An arginine on a helix of the target, a DUF4279 domain-containing protein from Salmonella enterica, sits among polar side chains of the starting nanobody, with an aromatic ring alongside. Beside it lies a strip of methionine and leucines edged by acidic residues. Structures and binding effects here all come from a model, and experiments might show something different.

Target sequence: MARNGADRSQKYSSNWATIVLDKTIKKLASENQNINVADEGNTLVRAEFFICGDVFDTSEVTRLIGVEPDEVNIKGTITGTRKRPSAETSWGIFTNKENSLDVNVQTEELLKLLINKIDLLLMIKERYNVSFILSLVIEVSNRELPAIYWSPETNRFLGRIGAESSIDLYYYS

Starting nanobody, numbered sequentially rather than by an antibody scheme: QVQLQESGGGLVQAGGSLRLSCAASGSITIPDNMGWYRQAPGKQREFVAISYKTMVFLAGSVKGRFTISRDNAKNTVYLQMNSLEPEDTAVYYCNVWDRGKDYWGQGTQVTVSA

A model of the two together, with the target as the first chain:
Amino acid sequence: MARNGADRSQKYSSNWATIVLDKTIKKLASENQNINVADEGNTLVRAEFFICGDVFDTSEVTRLIGVEPDEVNIKGTITGTRKRPSAETSWGIFTNKENSLDVNVQTEELLKLLINKIDLLLMIKERYNVSFILSLVIEVSNRELPAIYWSPETNRFLGRIGAESSIDLYYYS
Amino acid sequence: QVQLQESGGGLVQAGGSLRLSCAASGSITIPDNMGWYRQAPGKQREFVAISYKTMVFLAGSVKGRFTISRDNAKNTVYLQMNSLEPEDTAVYYCNVWDRGKDYWGQGTQVTVSA
Repeated sequence: MARNGADRSQKYSSNWATIVLDKTIKKLASENQNINVADEGNTLVRAEFFICGDVFDTSEVTRLIGVEPDEVNIKGTITGTRKRPSAETSWGIFTNKENSLDVNVQTEELLKLLINKIDLLLMIKERYNVSFILSLVIEVSNRELPAIYWSPETNRFLGRIGAESSIDLYYYS
Repeated sequence: QVQLQESGGGLVQAGGSLRLSCAASGSITIPDNMGWYRQAPGKQREFVAISYKTMVFLAGSVKGRFTISRDNAKNTVYLQMNSLEPEDTAVYYCNVWDRGKDYWGQGTQVTVSA
């Protein structure tokens, strides 16, 4: 059975200019008029929750919270693609990076995991001397900004645990 | 300056029950965070049950089988262990966290035979 879709992994890199250069202008025109048919790029949103501190037992945090982390960094180590030692220890959970024009979809997903654990998070904060951060990572495509806001429920949650909030906003094209 | 004395460990058959006690003495004034940890041979010490203020937290492996309670007048925390399994075999340690310091008991052996 023949497949009609393009193989994206081979035609795209982290640099769209490189992709265009790898295929001649003629080839780009013959395949789909324009690779930036960038008409097909969609704004992506991910919500992230981090527990951060100097030194603390991240495995114990996992056992206490009952959710496997998506990322763990240990102060003073080099992990993944990092070129420098981590400045602090961190434990993080993320939503999937999804097409979204309303960031509250992603923040609500994280809150469902955490809203019934406020007292536990406060115990962790006191005992391990950690801080909390809720972050949004937004990759804008086609100039379509999502609705960017913190709902009243999110604000109450962040206030109850004393969390910082932040937004990483990336514009592409 | 805080001293912790565990008692109640021992040998029990699978399916049986034990009750551990830990009395705290010394200069503790308000121990908000008291609990039980355990360490099996060759493994790291892990949390079992924590009593924090009016709340209780239990490790997933012991939910439904173990209960933690405390008597604030006696500065004592209890661990009721029911439906014991061989995998519960470990040295059980009492812990108090108070004003930035961890205090640990010397531990009591719990052995669950098949």

The arginine is target R127, which forms hydrogen bonds with binder Y37 and N95 and a salt bridge with binder D102, while binder W97 lies against it. Framework residue F47 rests on target R63 and L64, and CDR2 covers the stretch from target D119 to E126. Each candidate is compared with the parent, the best design so far, which at the outset is this starting nanobody.

The first candidate is F57Y, in CDR2, where the phenylalanine lies against target D119, L120 and M123. Predicted affinity decreases sharply. The model cannot place the candidate reliably, so its contacts are unknown. Tyrosine adds only a hydroxyl, which suggests that this largely nonpolar spot lacks either room or a hydrogen-bond partner for it.

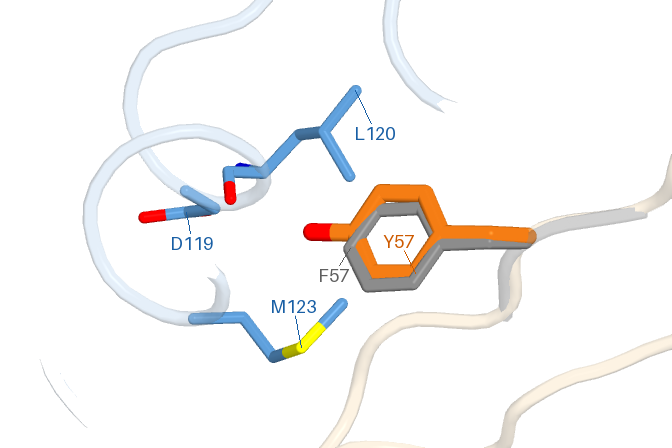
Binder substitution F57Y beside target D119, L120 and M123, with the old side chain in gray, the new one in orange and target residues in blue. Throughout, dashed lines are the polar contacts of just the one model drawn; the discussion ignores those that don't recur across predictions.

Y52V changes another CDR2 aromatic, one that rests on target M123 and hydrogen-bonds to target E126. The result is a large decrease in predicted affinity, and no dependable binding arrangement emerges. Valine is probably too short to cover the methionine, and its side chain has nothing to donate to the glutamate.

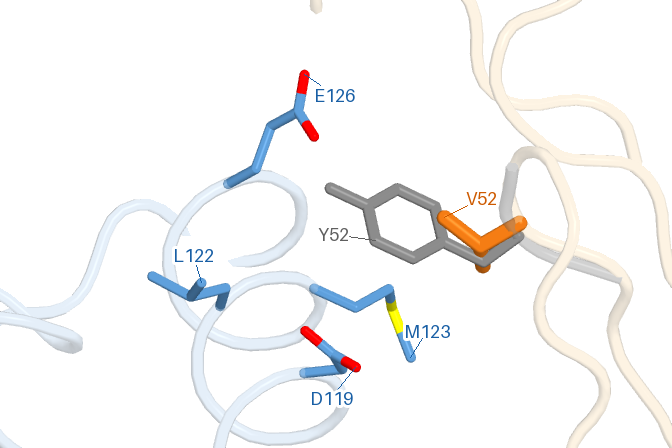
Y52V overlaid on the parent's pose, with target D119, L122, M123 and E126.

Binder I50, also in CDR2, only grazes target L64 and M123. With I50L, predicted affinity decreases steeply, and the placement of the nanobody becomes uncertain. Such light contacts do not explain the loss. Isoleucine's branch near the backbone may help support neighboring binder side chains in a way that leucine cannot.

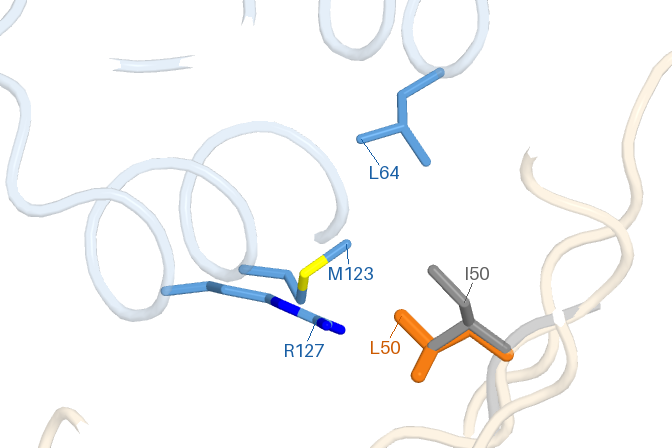
I50L superimposed on the parent's pose, near target L64, M123 and R127.

In CDR3, N95S shortens the asparagine that hydrogen-bonds to target R127. Predicted affinity decreases by a wide margin, and the model settles on no convincing complex. Serine can also accept a hydrogen bond, but its oxygen sits closer to the backbone and may fall short of the arginine.

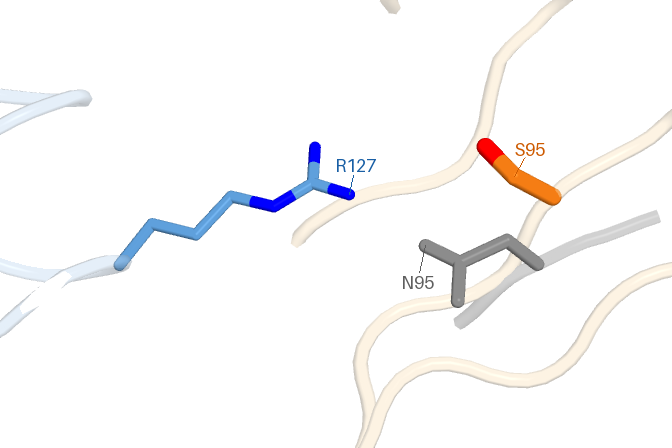
N95S and target R127 in close-up.

Y52F removes the hydroxyl from the binder tyrosine that meets target M123 and E126. Predicted affinity decreases, though less than with valine. The phenylalanine ring lies against both target residues, but the hydrogen bond to E126 is gone. The comparison suggests that the ring and the polar bond each contribute.

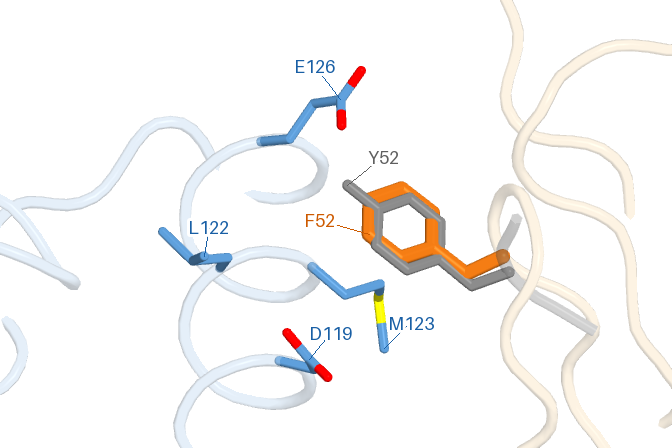
Y52F among target D119, L122, M123 and E126.

W97Y puts a smaller aromatic in place of the CDR3 tryptophan that lies along target E126 and R127. This candidate shows a decrease in predicted affinity. Tyrosine keeps contact with both residues and even adds a hydrogen bond to the backbone of E126. The broader tryptophan face is probably worth more than that bond, since it can cover more of these long side chains.

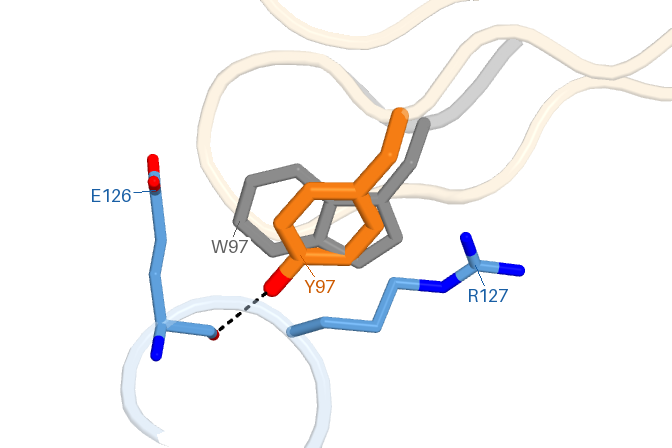
W97Y next to target E126 and R127.

Y52N exchanges the parent's tyrosine, with its contact to target M123 and hydrogen bond to E126, for a small amide. Predicted affinity decreases greatly, and the binding geometry is left unresolved. Asparagine can donate a hydrogen bond, but it likely lacks both the reach to deliver one here and the surface to cover the methionine.

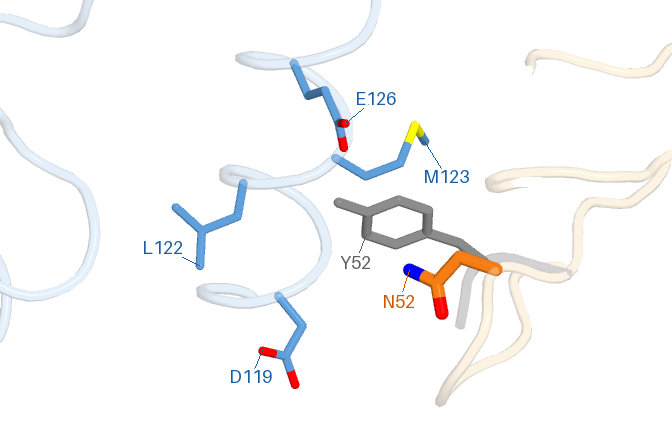
Y52N placed on the parent's pose, alongside target D119, L122, M123 and E126.

Y52L offers a branched hydrocarbon where the tyrosine engages target M123 and E126. A large decrease in predicted affinity follows, with no trustworthy model of the complex. Leucine fares worse than phenylalanine although neither side chain can hydrogen-bond, so the position appears to need a broad, flat ring more than hydrophobicity alone.

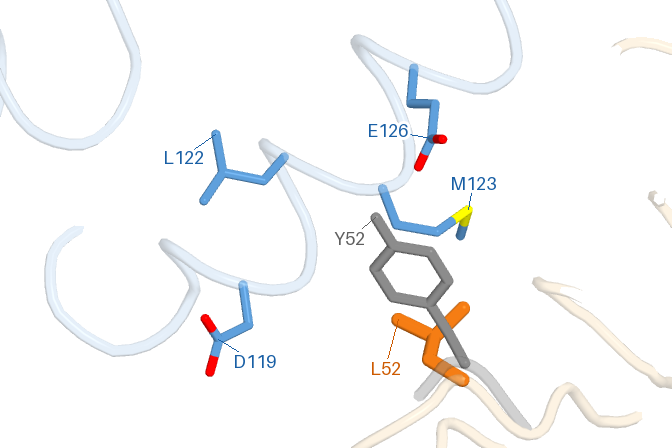
Y52L mapped onto the parent's pose, with target D119, L122, M123 and E126 drawn.

I50R introduces a long, positive side chain where isoleucine brushes target L64 and M123. Predicted affinity decreases drastically, and the nanobody's position cannot be fixed. A charge may be unwelcome between nonpolar residues and near target R127. Because neutral leucine is just as costly, however, a strict shape requirement is the simpler inference.

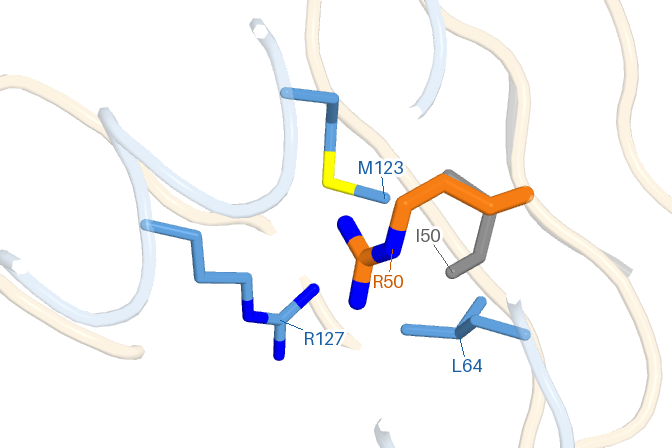
I50R overlaid on the parent's pose, near target L64, M123 and R127.

N95Q keeps the amide that hydrogen-bonds to target R127 but extends it by one carbon. Here predicted affinity decreases, less severely than with serine, and the modelled arrangement is too uncertain to read contacts from. With both a shorter and a longer polar residue losing ground, asparagine seems to hold its oxygen at a distance that suits the arginine.

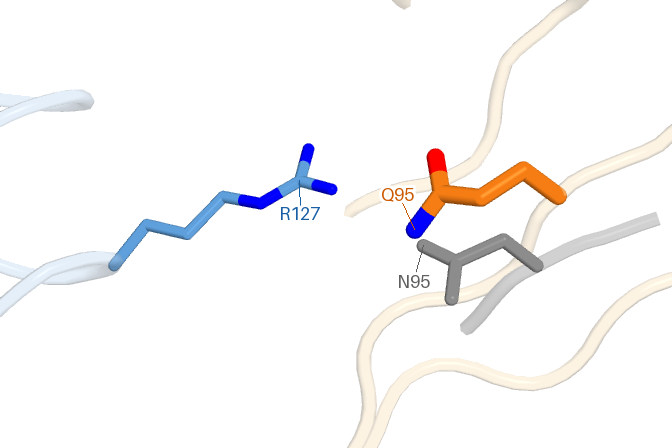
N95Q shown with target R127.

W97E replaces the binder ring lying on target E126 and R127 with a carboxylate. The decrease in predicted affinity is large, and no reliable complex is found. Glutamate could in principle pair with R127, but that arginine already has binder D102 as a partner. The substitution also gives up the aromatic surface and may bring negative charge close to target E126.

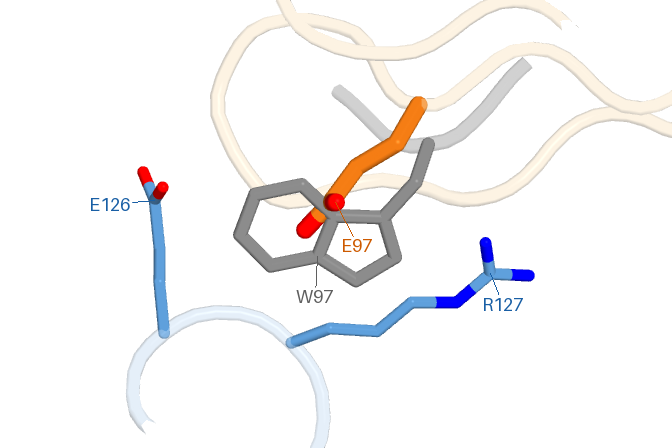
W97E superimposed on the parent's pose, beside target E126 and R127.

M55S shortens a CDR2 methionine that leans on target D119. Predicted affinity increases, and this candidate becomes the parent. Serine stays in contact with D119 and now hydrogen-bonds to it. A small hydroxyl probably suits a carboxylate better than a long, nonpolar side chain does.

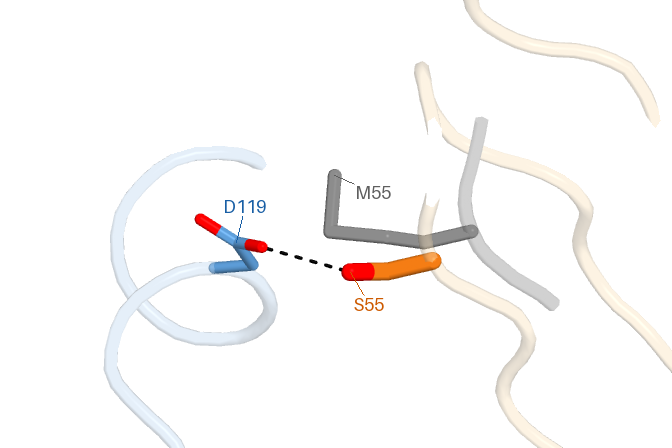
M55S next to target D119.

On the parent carrying S55, Y52W enlarges a ring that now touches target L122 as well as M123 and still hydrogen-bonds to E126. The substitution brings an increase in predicted affinity, and the candidate with both W52 and S55 is carried forward. Tryptophan extends the contact to target D119 while keeping L122, M123 and the hydrogen bond to E126. Its indole offers a wide face and an NH donor, apparently supplying both features that the other substitutions at this position lose in part or in full.

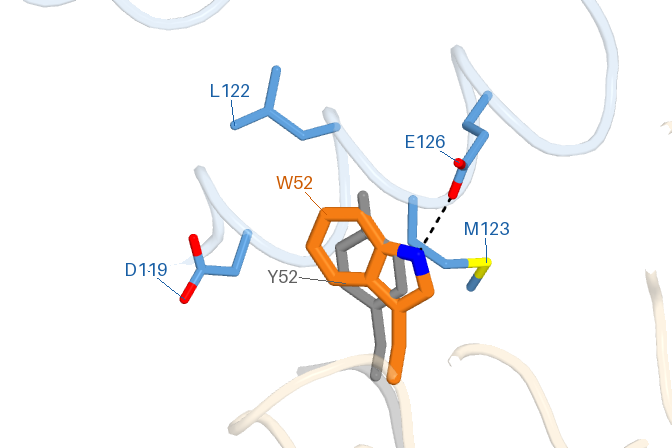
Y52W among target D119, L122, M123 and E126.

F57S removes the binder ring that sits against target D119, L120 and M123. Relative to the new parent, predicted affinity decreases heavily, and the model gives no firm placement. Serine likely leaves the leucine and methionine poorly covered. Taken with F57Y, this points to a position that needs nonpolar bulk and accommodates a hydroxyl badly.

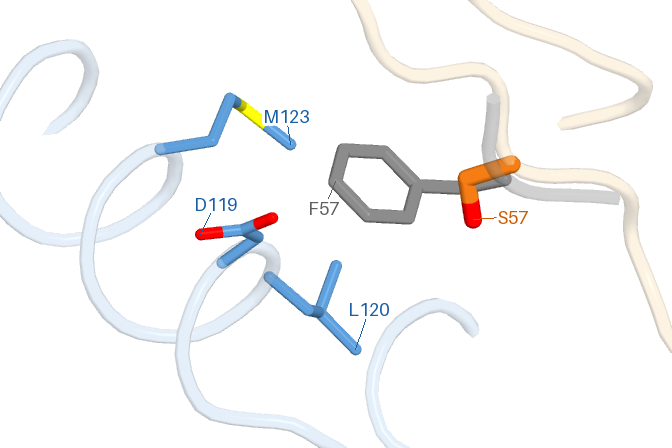
F57S placed on the parent's pose, with target D119, L120 and M123.

W97I puts a compact aliphatic residue where tryptophan spans target E126 and R127. Predicted affinity decreases strongly. Isoleucine touches R127 but no longer E126. Elsewhere, binder W52 comes to lie against E126 and binder F47 gains a backbone-mediated hydrogen bond with target E60, while binder D32 ends up near the like charge of E126. Lost ring surface, perhaps compounded by that repulsion, is the likely cause, consistent with aromatic tyrosine being the least costly replacement tried here.

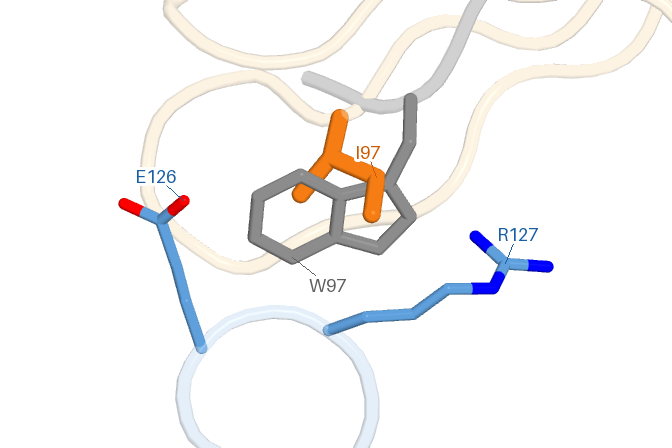
W97I beside target E126 and R127.

The best design overall is Y52W/M55S. Its predicted affinity is much higher than that of the starting nanobody, and its interface is modelled with confidence.

Final sequence: QVQLQESGGGLVQAGGSLRLSCAASGSITIPDNMGWYRQAPGKQREFVAISWKTSVFLAGSVKGRFTISRDNAKNTVYLQMNSLEPEDTAVYYCNVWDRGKDYWGQGTQVTVSA

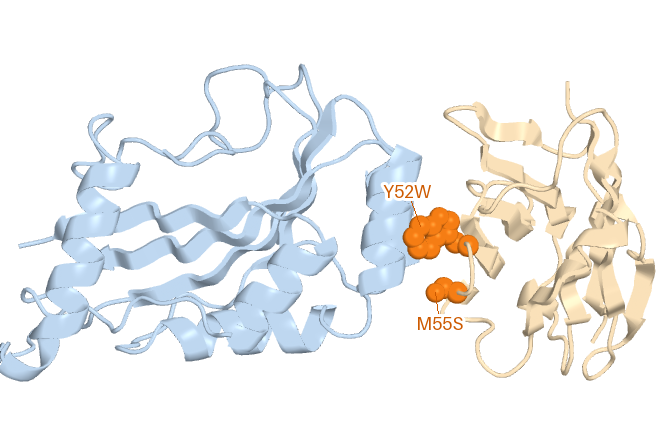
The whole final complex, with the target in pale blue, the binder in pale orange and the side chains that differ from the start, W52 and S55, as orange spheres.

The predictions favor a binder that covers the target's L120, L122 and M123 with aromatic rings and meets the flanking charges with well-placed polar groups. Binder position 52 does best with a large ring that can also donate a hydrogen bond to target E126, tryptophan above tyrosine. Position 57 favors phenylalanine, position 55 a small hydroxyl for target D119, and position 50 isoleucine against target M123. Around target R127, the preferred arrangement is asparagine at binder position 95 and a broad tryptophan face at 97. Binder Y37 and D102 also engage that arginine, and binder R45, E46 and F47 meet target R63, with F47 reaching L64, but these positions remain untested.

The changes to avoid, according to the model, are non-aromatic residues at binder positions 52 and 97, loss of the donor at 52, a smaller ring at 97, hydroxyl-bearing residues at 57, and a different length at 95. Even a conservative swap at the lightly contacting position 50 is predicted to be costly.